# Side-chain preferences at a nanobody interface with poxvirus profilin

An arginine projecting from a helix marks this site on poxvirus profilin, where it meets the CDR3 loop of a designed nanobody. Beside it, strands and loops present a largely nonpolar surface bordered by lysines. All structures and binding effects described here are computed, and none has been measured.

Target sequence: MAAEWHKIIEDVSKNNKFEDAAIVDYKTKKNVLAAIPNRTFAKIIPGEVIALITNRNILKPRIGQKFFIVYTNSLMDENTYTMELLTGYAPVSPIVIARTHTALIFLMGKPTTSRREVYRTCRDYATNVRATGN

Starting nanobody: QVQLQESGGGLVQAGGSLRLSCAASGFPLSYYNNGWYRQAPGKEREFVAWISIGGRIIYADSVKGRFTISRDNAKNTVYLQMNSLKPEDTAVYYCARIRITRDDFDVYWGQGTQVTVSS

A model of the two together, with the target as the first chain:
Amino acid sequence: MAAEWHKIIEDVSKNNKFEDAAIVDYKTKKNVLAAIPNRTFAKIIPGEVIALITNRNILKPRIGQKFFIVYTNSLMDENTYTMELLTGYAPVSPIVIARTHTALIFLMGKPTTSRREVYRTCRDYATNVRATGN
Amino acid sequence: QVQLQESGGGLVQAGGSLRLSCAASGFPLSYYNNGWYRQAPGKEREFVAWISIGGRIIYADSVKGRFTISRDNAKNTVYLQMNSLKPEDTAVYYCARIRITRDDFDVYWGQGTQVTVSS
């Protein structure tokens, strides 16, 4: 795995505002590149990735074998490249998925973490990765 | 004070119906997303139904076609009509207010109401 992916996961793991994170390829194998271990996003499988990137009207994606609710979807838009979700189970938590040129960055906040903080953090990681050509 | 109060739970035979109510006070329900969740003993609290500020509705696959969420703005109440009840629907049902704004994300839970479906 690229050292950059592991650094992002390490940074997120140290931040007490986030519950889960993963970086997942969407161009080739659609496999998990890096993740917080033993959490939901570490269990993402290729079929879940395919559904996210191909179904523009997806409302109840399965991610890591759990269901989520999409309330904003600009994932495949090159200017925004984000999707915003909430967990379909308790505790109800905010999630942002941000798309780089090669990967999806999944970030879940704790139930008390602001929507904007999860969004900015996830999108900023994706923007920085895009700047490297990835 | 902000309050969510669930009612309408009880014991019902399989195939029966119940209507759950979630009455809100201290805030207008229509300004929030609202949900019903349920928790069976030893299991995670799981999603049942959701209604957005704009009225978009989503159901869990296990209840689709049997349950109906609705909202009455005049009564500041969200409902869950449960038809064709099965023993696996036995759970504590929780109403949730879900605030999603530019800067905030928070969930306010009701206390829950027990639904028991006997075979």
């Amino acid at each position: 795995m690229a050292a950059e992916w592991h650094k992002i996961i390490e940074d997120v793991s140290k931040n007490n505002k986030f519950e889960d994170a993963a970086i997942v390829d969407y161009k080739t194998k659609k496999n998990v590149l890096a993740a917080i271990p033993n959490r939901t996003f570490a269990k993402i499988i290729p079929g879940e990735v395919i559904a996210l990137i191909t179904n523009r009207n997806i409302l109840k994606p399965r991610i890591g074998q759990k269901f989520f609710i999409v309330y904003t979807n600009s994932l495949m838009d090159e200017n925004t490249y984000t999707m915003e979700l909430l967990t379909g189970y308790a505790p109800v938590s905010p999630i942002v998925i941000a798309r780089t040129h090669t990967a999806l960055i999944f970030l879940m906040g704790k139930p008390t973490t602001s929507r904007r903080e999860v969004y900015r953090t996830c999108r900023d990681y994706a923007t920085n990765v895009r700047a490297t050509g990835n | 004070q902000v309050q969510l109060q669930e009612s309408g739970g009880g014991l019902v035979q399989a195939g029966g119906s119940l209507r759950l109510s979630c009455a809100a006070s201290g805030f207008p329900l229509s300004y929030y997303n609202n949900g019903w969740y349920r928790q069976a003993p030893g299991k995670e609290r799981e999603f049942v139904a959701w209604i957005s500020i704009g009225g978009r509705i989503i159901y869990a696959d296990s209840v689709k076609g049997r349950f109906t969420i609705s909202r009455d703005n005049a009564k500041n109440t969200v409902y869950l009509q449960m038809n064709s009840l099965k023993p696996e629907d036995t759970a504590v049902y929780y109403c949730a207010r879900i605030r999603i704004t530019r800067d905030d994300f928070d969930v306010y839970w009701g206390q829950g109401t027990q639904v028991t479906v006997s075979s």

Numbering is sequential along each chain, with no antibody scheme applied. Each trial mutates the current lead, the best nanobody so far.

## CDR3 and the target helix

Carrying I100L and D103G, the binder forms a predicted interaction weaker than that of the starting design, which remains the current lead. Originally, Ile100 rests against target Tyr71 and Asp103 forms a salt bridge with target Arg116. The variant cannot be placed reliably. Glycine removes the charge and leucine moves the side-chain branch, so either could be responsible.

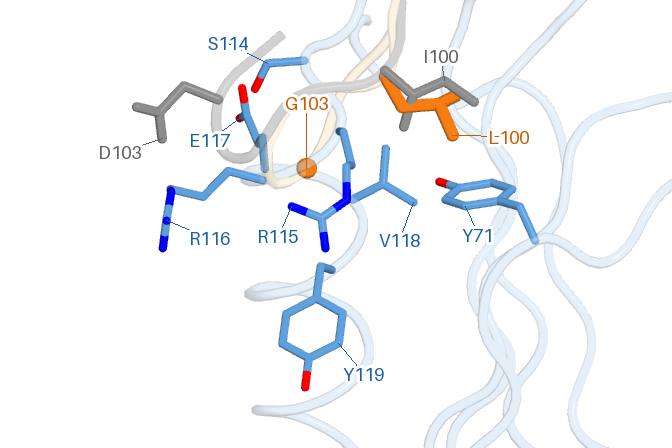
I100L and D103G laid onto the earlier pose near target Tyr71, Arg115 and Arg116, with old side chains gray, new ones orange and target residues blue. These views use one predicted model apiece and draw its polar contacts as dashes; the text goes by what most predictions agree on, which may be fewer bonds.

With Y59V and I100E, the modelled complex seems more loosely bound, and both are dropped. The lead's Tyr59 hydrogen-bonds to target Lys60 through its backbone, but the variant's contacts are uncertain. Glutamate may be costly because it puts a charge where isoleucine meets the ring of target Tyr71.

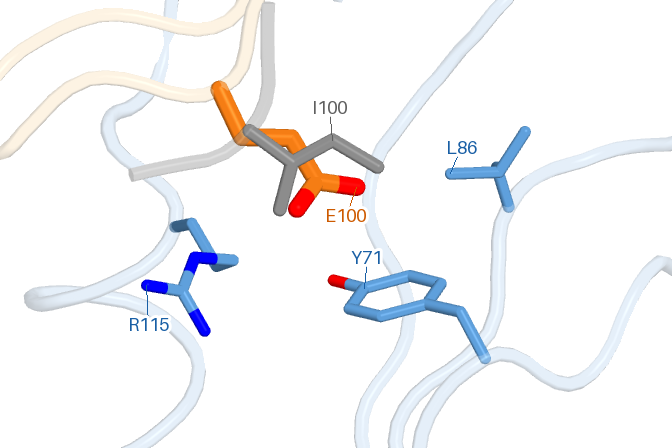
I100E beside target Tyr71, Leu86 and Arg115.

F105V is expected to improve binding and enters the current lead. Phenylalanine spans target Leu86, Val92, Ser93, Pro94 and Arg115, whereas valine keeps only Leu86 and Arg115. However, binder Ile100 now reaches target Arg115, Asp103 gains a backbone hydrogen bond with that arginine, and Ile58 meets target Leu59. The smaller side chain may let its neighbours settle closer.

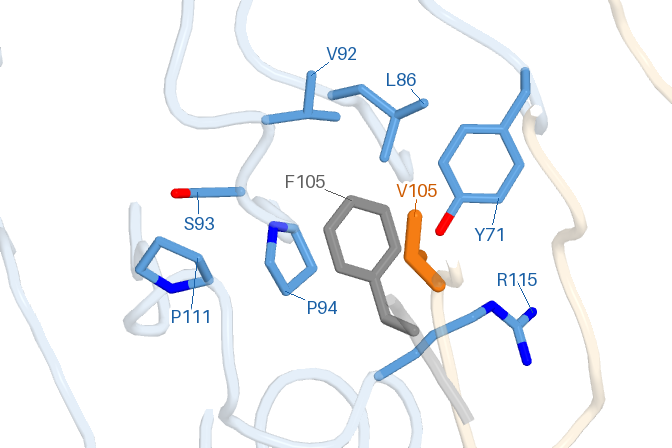
F105V among target Leu86, Val92, Pro94 and Arg115.

## The CDR3 base and neighbouring loops

With the current lead as the baseline, I58Y and V107E sharply lower predicted affinity and are discarded. In the lead, Ile58 lies against target Leu59 and Lys60, and Val107 against target Val92. No dependable arrangement emerges for the variant. A bulky ring or a carboxylate could each disturb these close contacts.

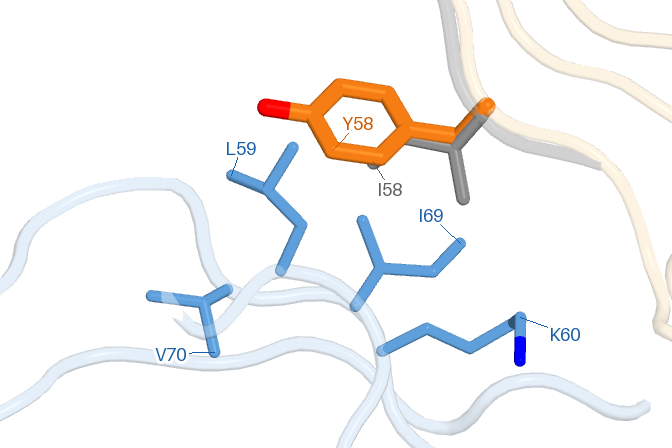
I58Y laid onto the earlier pose near target Leu59, Lys60 and Ile69.

Per the model, T101W with V107A probably impairs recognition severely, so the lead stands. Binder Thr101 engages target Arg115 through its backbone, a bond that needs no large side chain. Tryptophan might crowd the loop, and alanine might fall short of target Val92, but the variant's placement is too uncertain to tell.

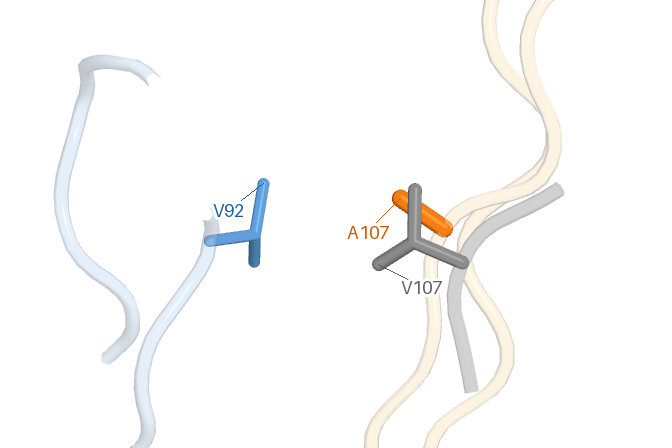
V107A opposite target Val92.

Carrying V107M alone, the binder forms a far weaker predicted interaction than the current lead, and the mutation is rejected. Valine's contact with target Val92 gives way to an ill-defined complex. Since methionine is also nonpolar, the position appears to need a compact shape more than hydrophobicity alone.

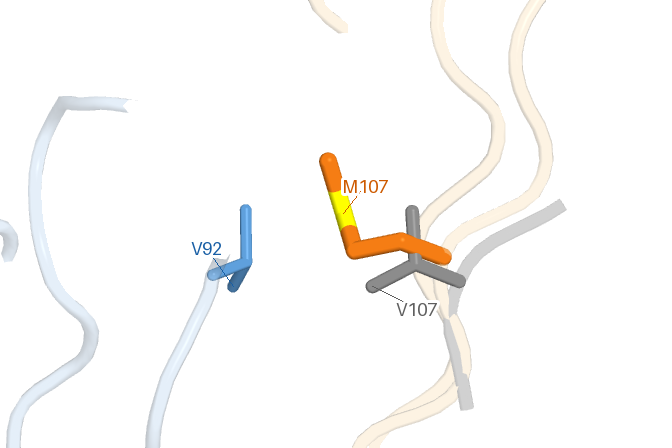
V107M facing target Val92.

With T101S and D104N, the modelled complex seems more tightly bound, and both are kept. Ser101 preserves the backbone bond to target Arg115, while Asn104, like the aspartate, only grazes target Ser114 and Arg115. Binder Arg56 loses its hydrogen bond to the backbone of target Val70. These contacts do not explain the gain.

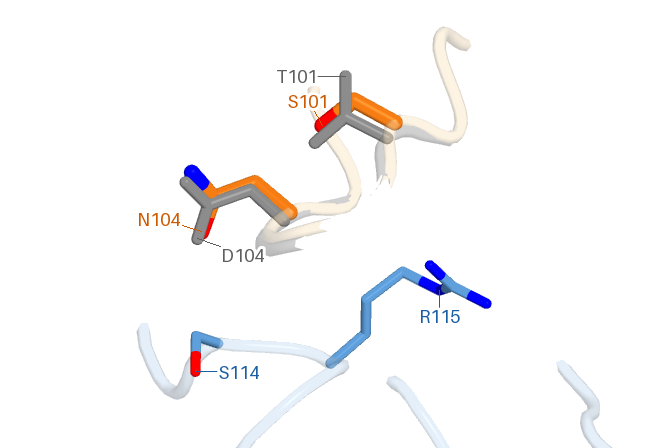
T101S and D104N near target Ser114 and Arg115.

V107T is expected to leave binding about as is, and the current lead keeps valine. Threonine maintains the contact with target Val92, and binder Glu44 gains one with target Tyr89. Threonine shares valine's size and β-branching, which may explain why its hydroxyl is tolerated.

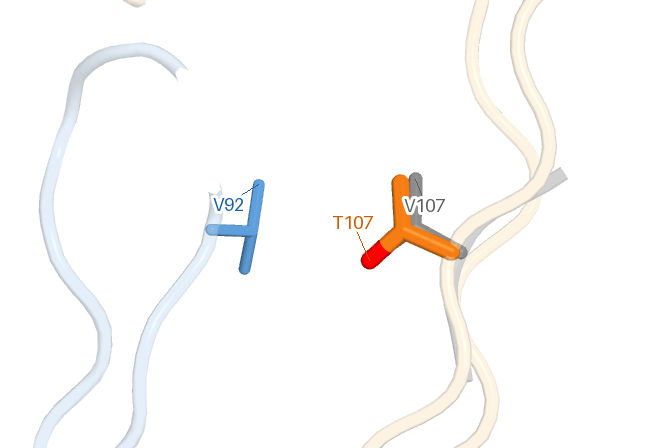
V107T against target Val92.

## CDR2 and CDR3 across the target strands

Relative to the current lead, I58W and R102W lower predicted affinity, and neither is retained. Trp58 keeps target Leu59 but exchanges Lys60 for Ile69. Trp102 removes a positive charge near target Arg116, bonds to its backbone, and lies against target Arg115, Arg116 and Tyr119. Binder Phe47 also gains target Lys60. Yet target Arg115 loses its hydrogen bonds to the binder backbone at 102 and 103 and its contact with Val105, losses that may outweigh the added surface.

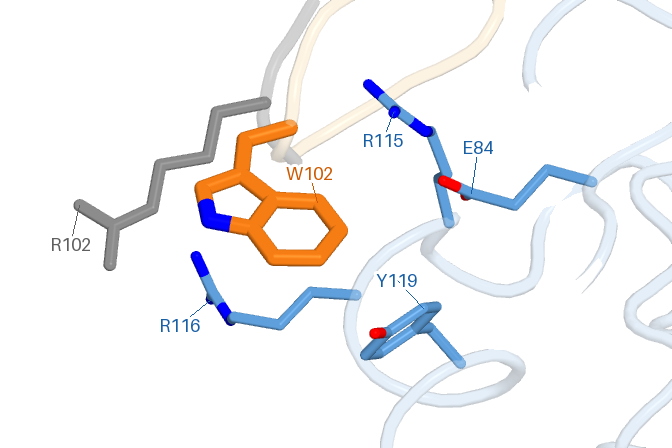
R102W beside target Arg115, Arg116 and Tyr119.

Per the model, W50V with I100V probably impairs recognition greatly, and the pair is set aside. The lead's Trp50 covers target Ile69, while Ile100 touches target Tyr71, Leu86 and Arg115. Shrinking both plausibly removes nonpolar contact, although the variant has no trustworthy geometry to confirm this.

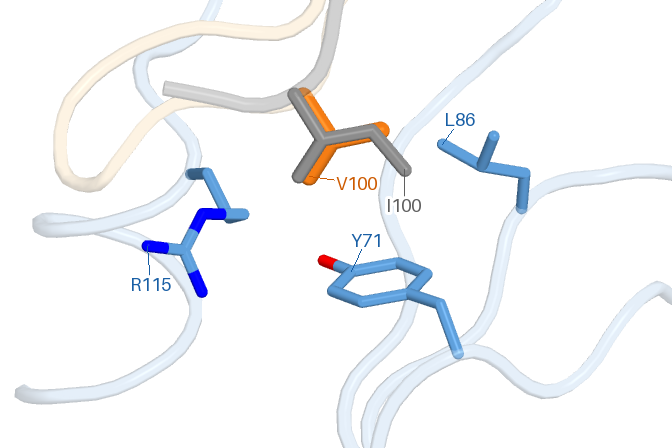
I100V near target Tyr71, Leu86 and Arg115.

Carrying I53V and I98V, the binder forms a stronger predicted interaction and becomes the current lead. Before and after, position 53 makes no lasting target contact and position 98 only brushes target Leu86. The contacts leave this improvement unexplained.

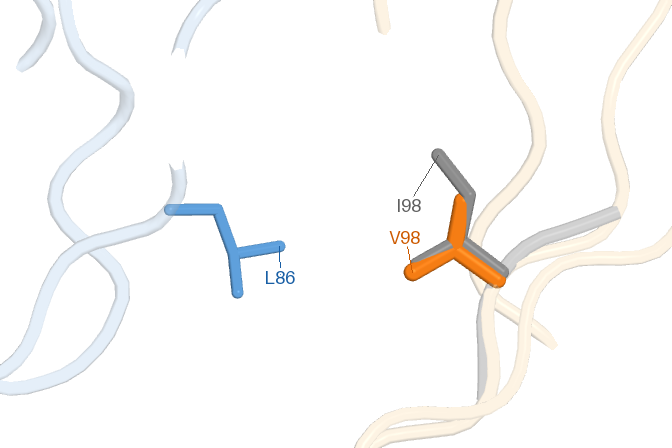
I98V near target Leu86.

With R56M and I58H, the modelled complex seems much more loosely bound, and the lead is unchanged. Both original residues lean on target Leu59, with Ile58 also reaching target Lys60. The variant's position is unresolved. Losing arginine's charge or putting a polar ring against leucine could each contribute.

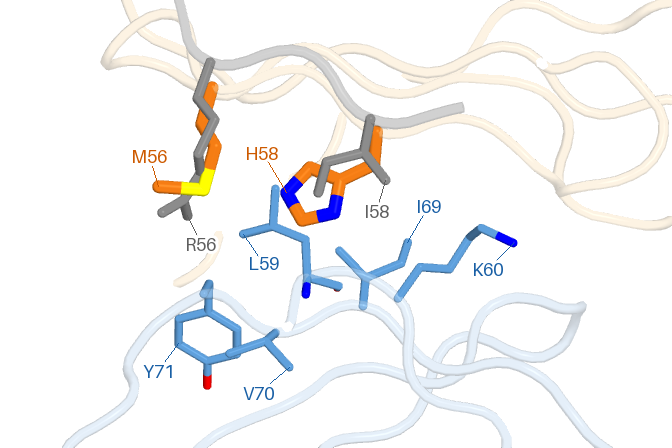
R56M and I58H near target Leu59, Lys60 and Val70.

R56Y with I100V is expected to weaken binding greatly and is not adopted. Tyr56 still meets target Leu59, and Val100 still meets target Tyr71 and Arg115. With the same partners retained, the contacts do not account for the loss.

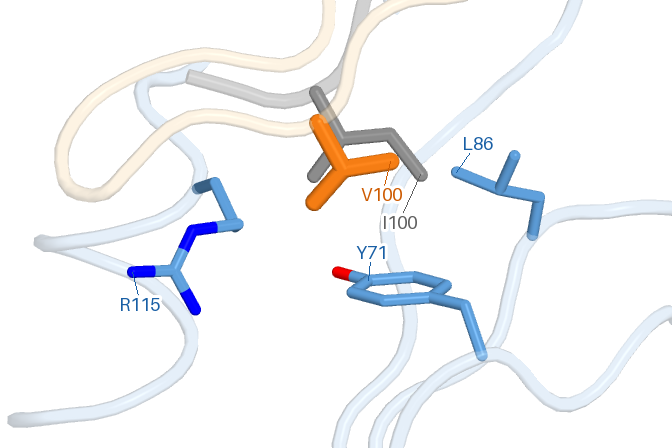
I100V among target Tyr71, Leu86 and Arg115.

Against the current lead, I58V and N104D lower computed affinity substantially, and both are dropped. Val58 retains target Leu59 and Lys60, and Asp104 stays at the fringe of target Ser114 and Arg115. The contacts reveal no cause, although the result fits the earlier gain in the trial that introduced Asn104.

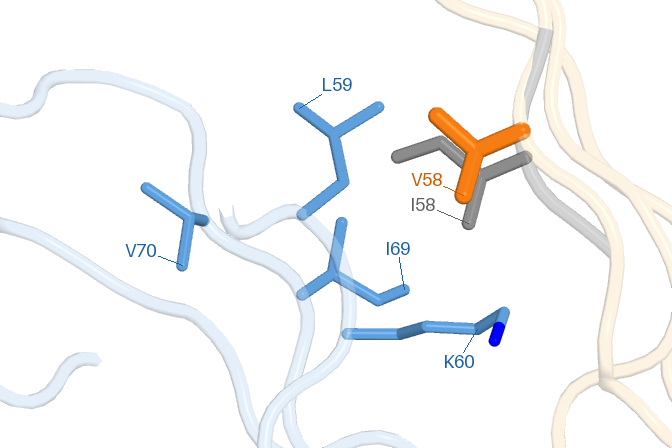
I58V beside target Leu59 and Lys60.

Per the model, I100L alone probably impairs recognition severely, so isoleucine stays. Ile100 sits against target Tyr71 and Arg115, whereas the leucine variant finds no convincing placement. Because the two residues are isomers, the position of the branch seems to matter, whether for packing or for loop shape.

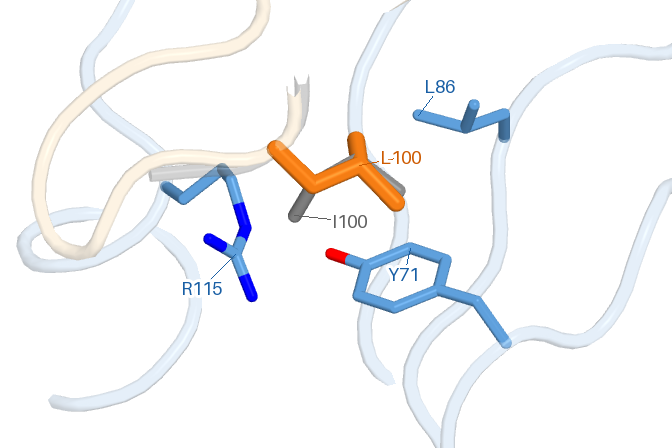
I100L beside target Tyr71, Leu86 and Arg115.

## CDR1 and the descending side of CDR3

Carrying L29V and V107T, the binder forms a stronger predicted interaction than the current lead and replaces it. Neither residue at 29 contacts the target consistently, and Thr107 keeps valine's contact with target Val92. V107T alone is about neutral in its earlier trial, which hints at an indirect effect of L29V, but the backgrounds differ and the credit cannot be assigned.

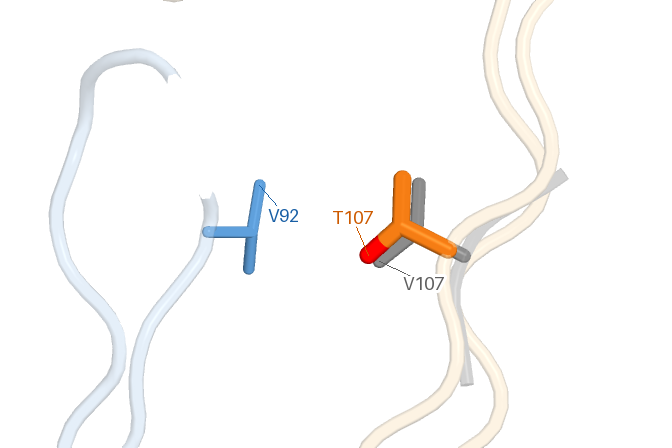
V107T next to target Val92.

With R102G and D103A, the modelled complex seems far more loosely bound, and the pair is rejected. Backbone bonds to target Arg115 and Arg116 survive, but Ala103 lacks the salt bridge to Arg116 and the hydrogen bond to target Ser114. These losses, perhaps with glycine's flexibility, appear to outweigh any relief of repulsion between binder Arg102 and target Arg116.

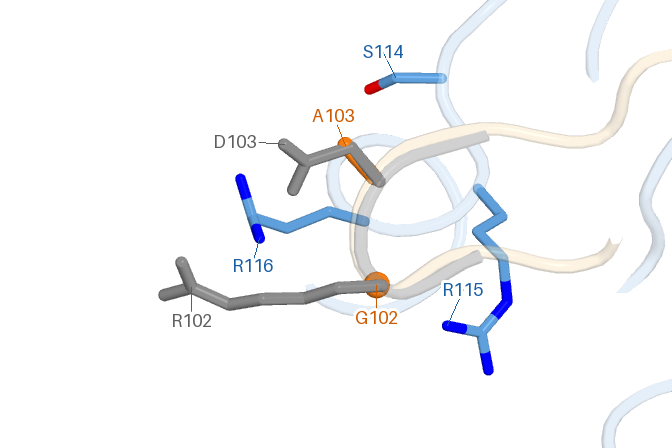
R102G and D103A along target Ser114, Arg115 and Arg116.

V105H with T107V is expected to weaken binding greatly, and neither is kept. His105 retains target Leu86, adds Pro94 and hydrogen-bonds to the backbones of target Val92 and Pro111. It gives up target Arg115, however, and binder Asp103 loses its bond to target Ser114. Val107 still meets target Val92. A ring at 105 may displace the loop, as inferred for phenylalanine, though this trial does not isolate it.

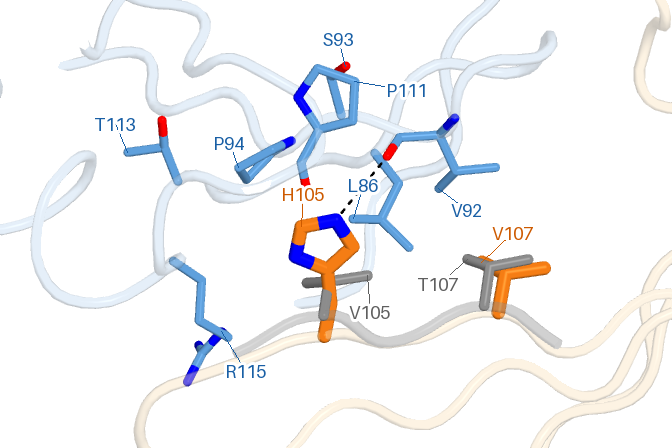
V105H and T107V near target Leu86, Val92, Pro111 and Arg115.

## The whole interface

The best design combines L29V, I53V, I98V, T101S, D104N, F105V and V107T. Its predicted binding is far better than that of the start, and its modelled interface is moderately confident.

Final nanobody: QVQLQESGGGLVQAGGSLRLSCAASGFPVSYYNNGWYRQAPGKEREFVAWISVGGRIIYADSVKGRFTISRDNAKNTVYLQMNSLKPEDTAVYYCARVRISRDNVDTYWGQGTQVTVSS

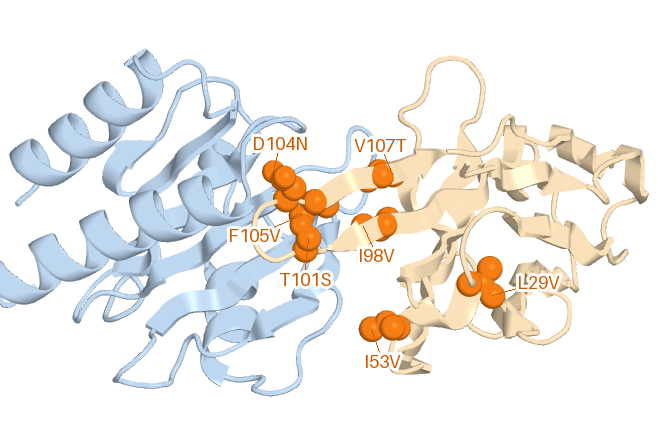
The final complex, with the target pale blue, the binder pale orange and side chains that differ from the start as orange spheres.

The predictions favor a CDR3 whose backbone at 101 to 103 hydrogen-bonds to target Arg115, with Asp103 pairing with target Arg116. Around this they favor β-branched side chains: isoleucine at 100 against target Tyr71, valine at 105 against target Leu86 and Arg115, and threonine or valine at 107 against target Val92. Ser101, Asn104 and the valines at 29, 53 and 98 are supported only as members of pairs.

Paired trials also favor keeping binder Trp50 on target Ile69, and Arg56 and Ile58 on target Leu59. The framework contacts are untested: salt bridges from Glu44 and Asp61 to target Lys66 and Lys60, and packing by Arg45, Phe47 and Trp109 around target Gly88, Ala90 and Val92.

The predictions argue against leucine at 100, phenylalanine at 105 and methionine at 107 and, less directly, against removing the acid at 103. Larger side chains that add contacts while loosening the loop's hold on target Arg115 appear to be a poor exchange.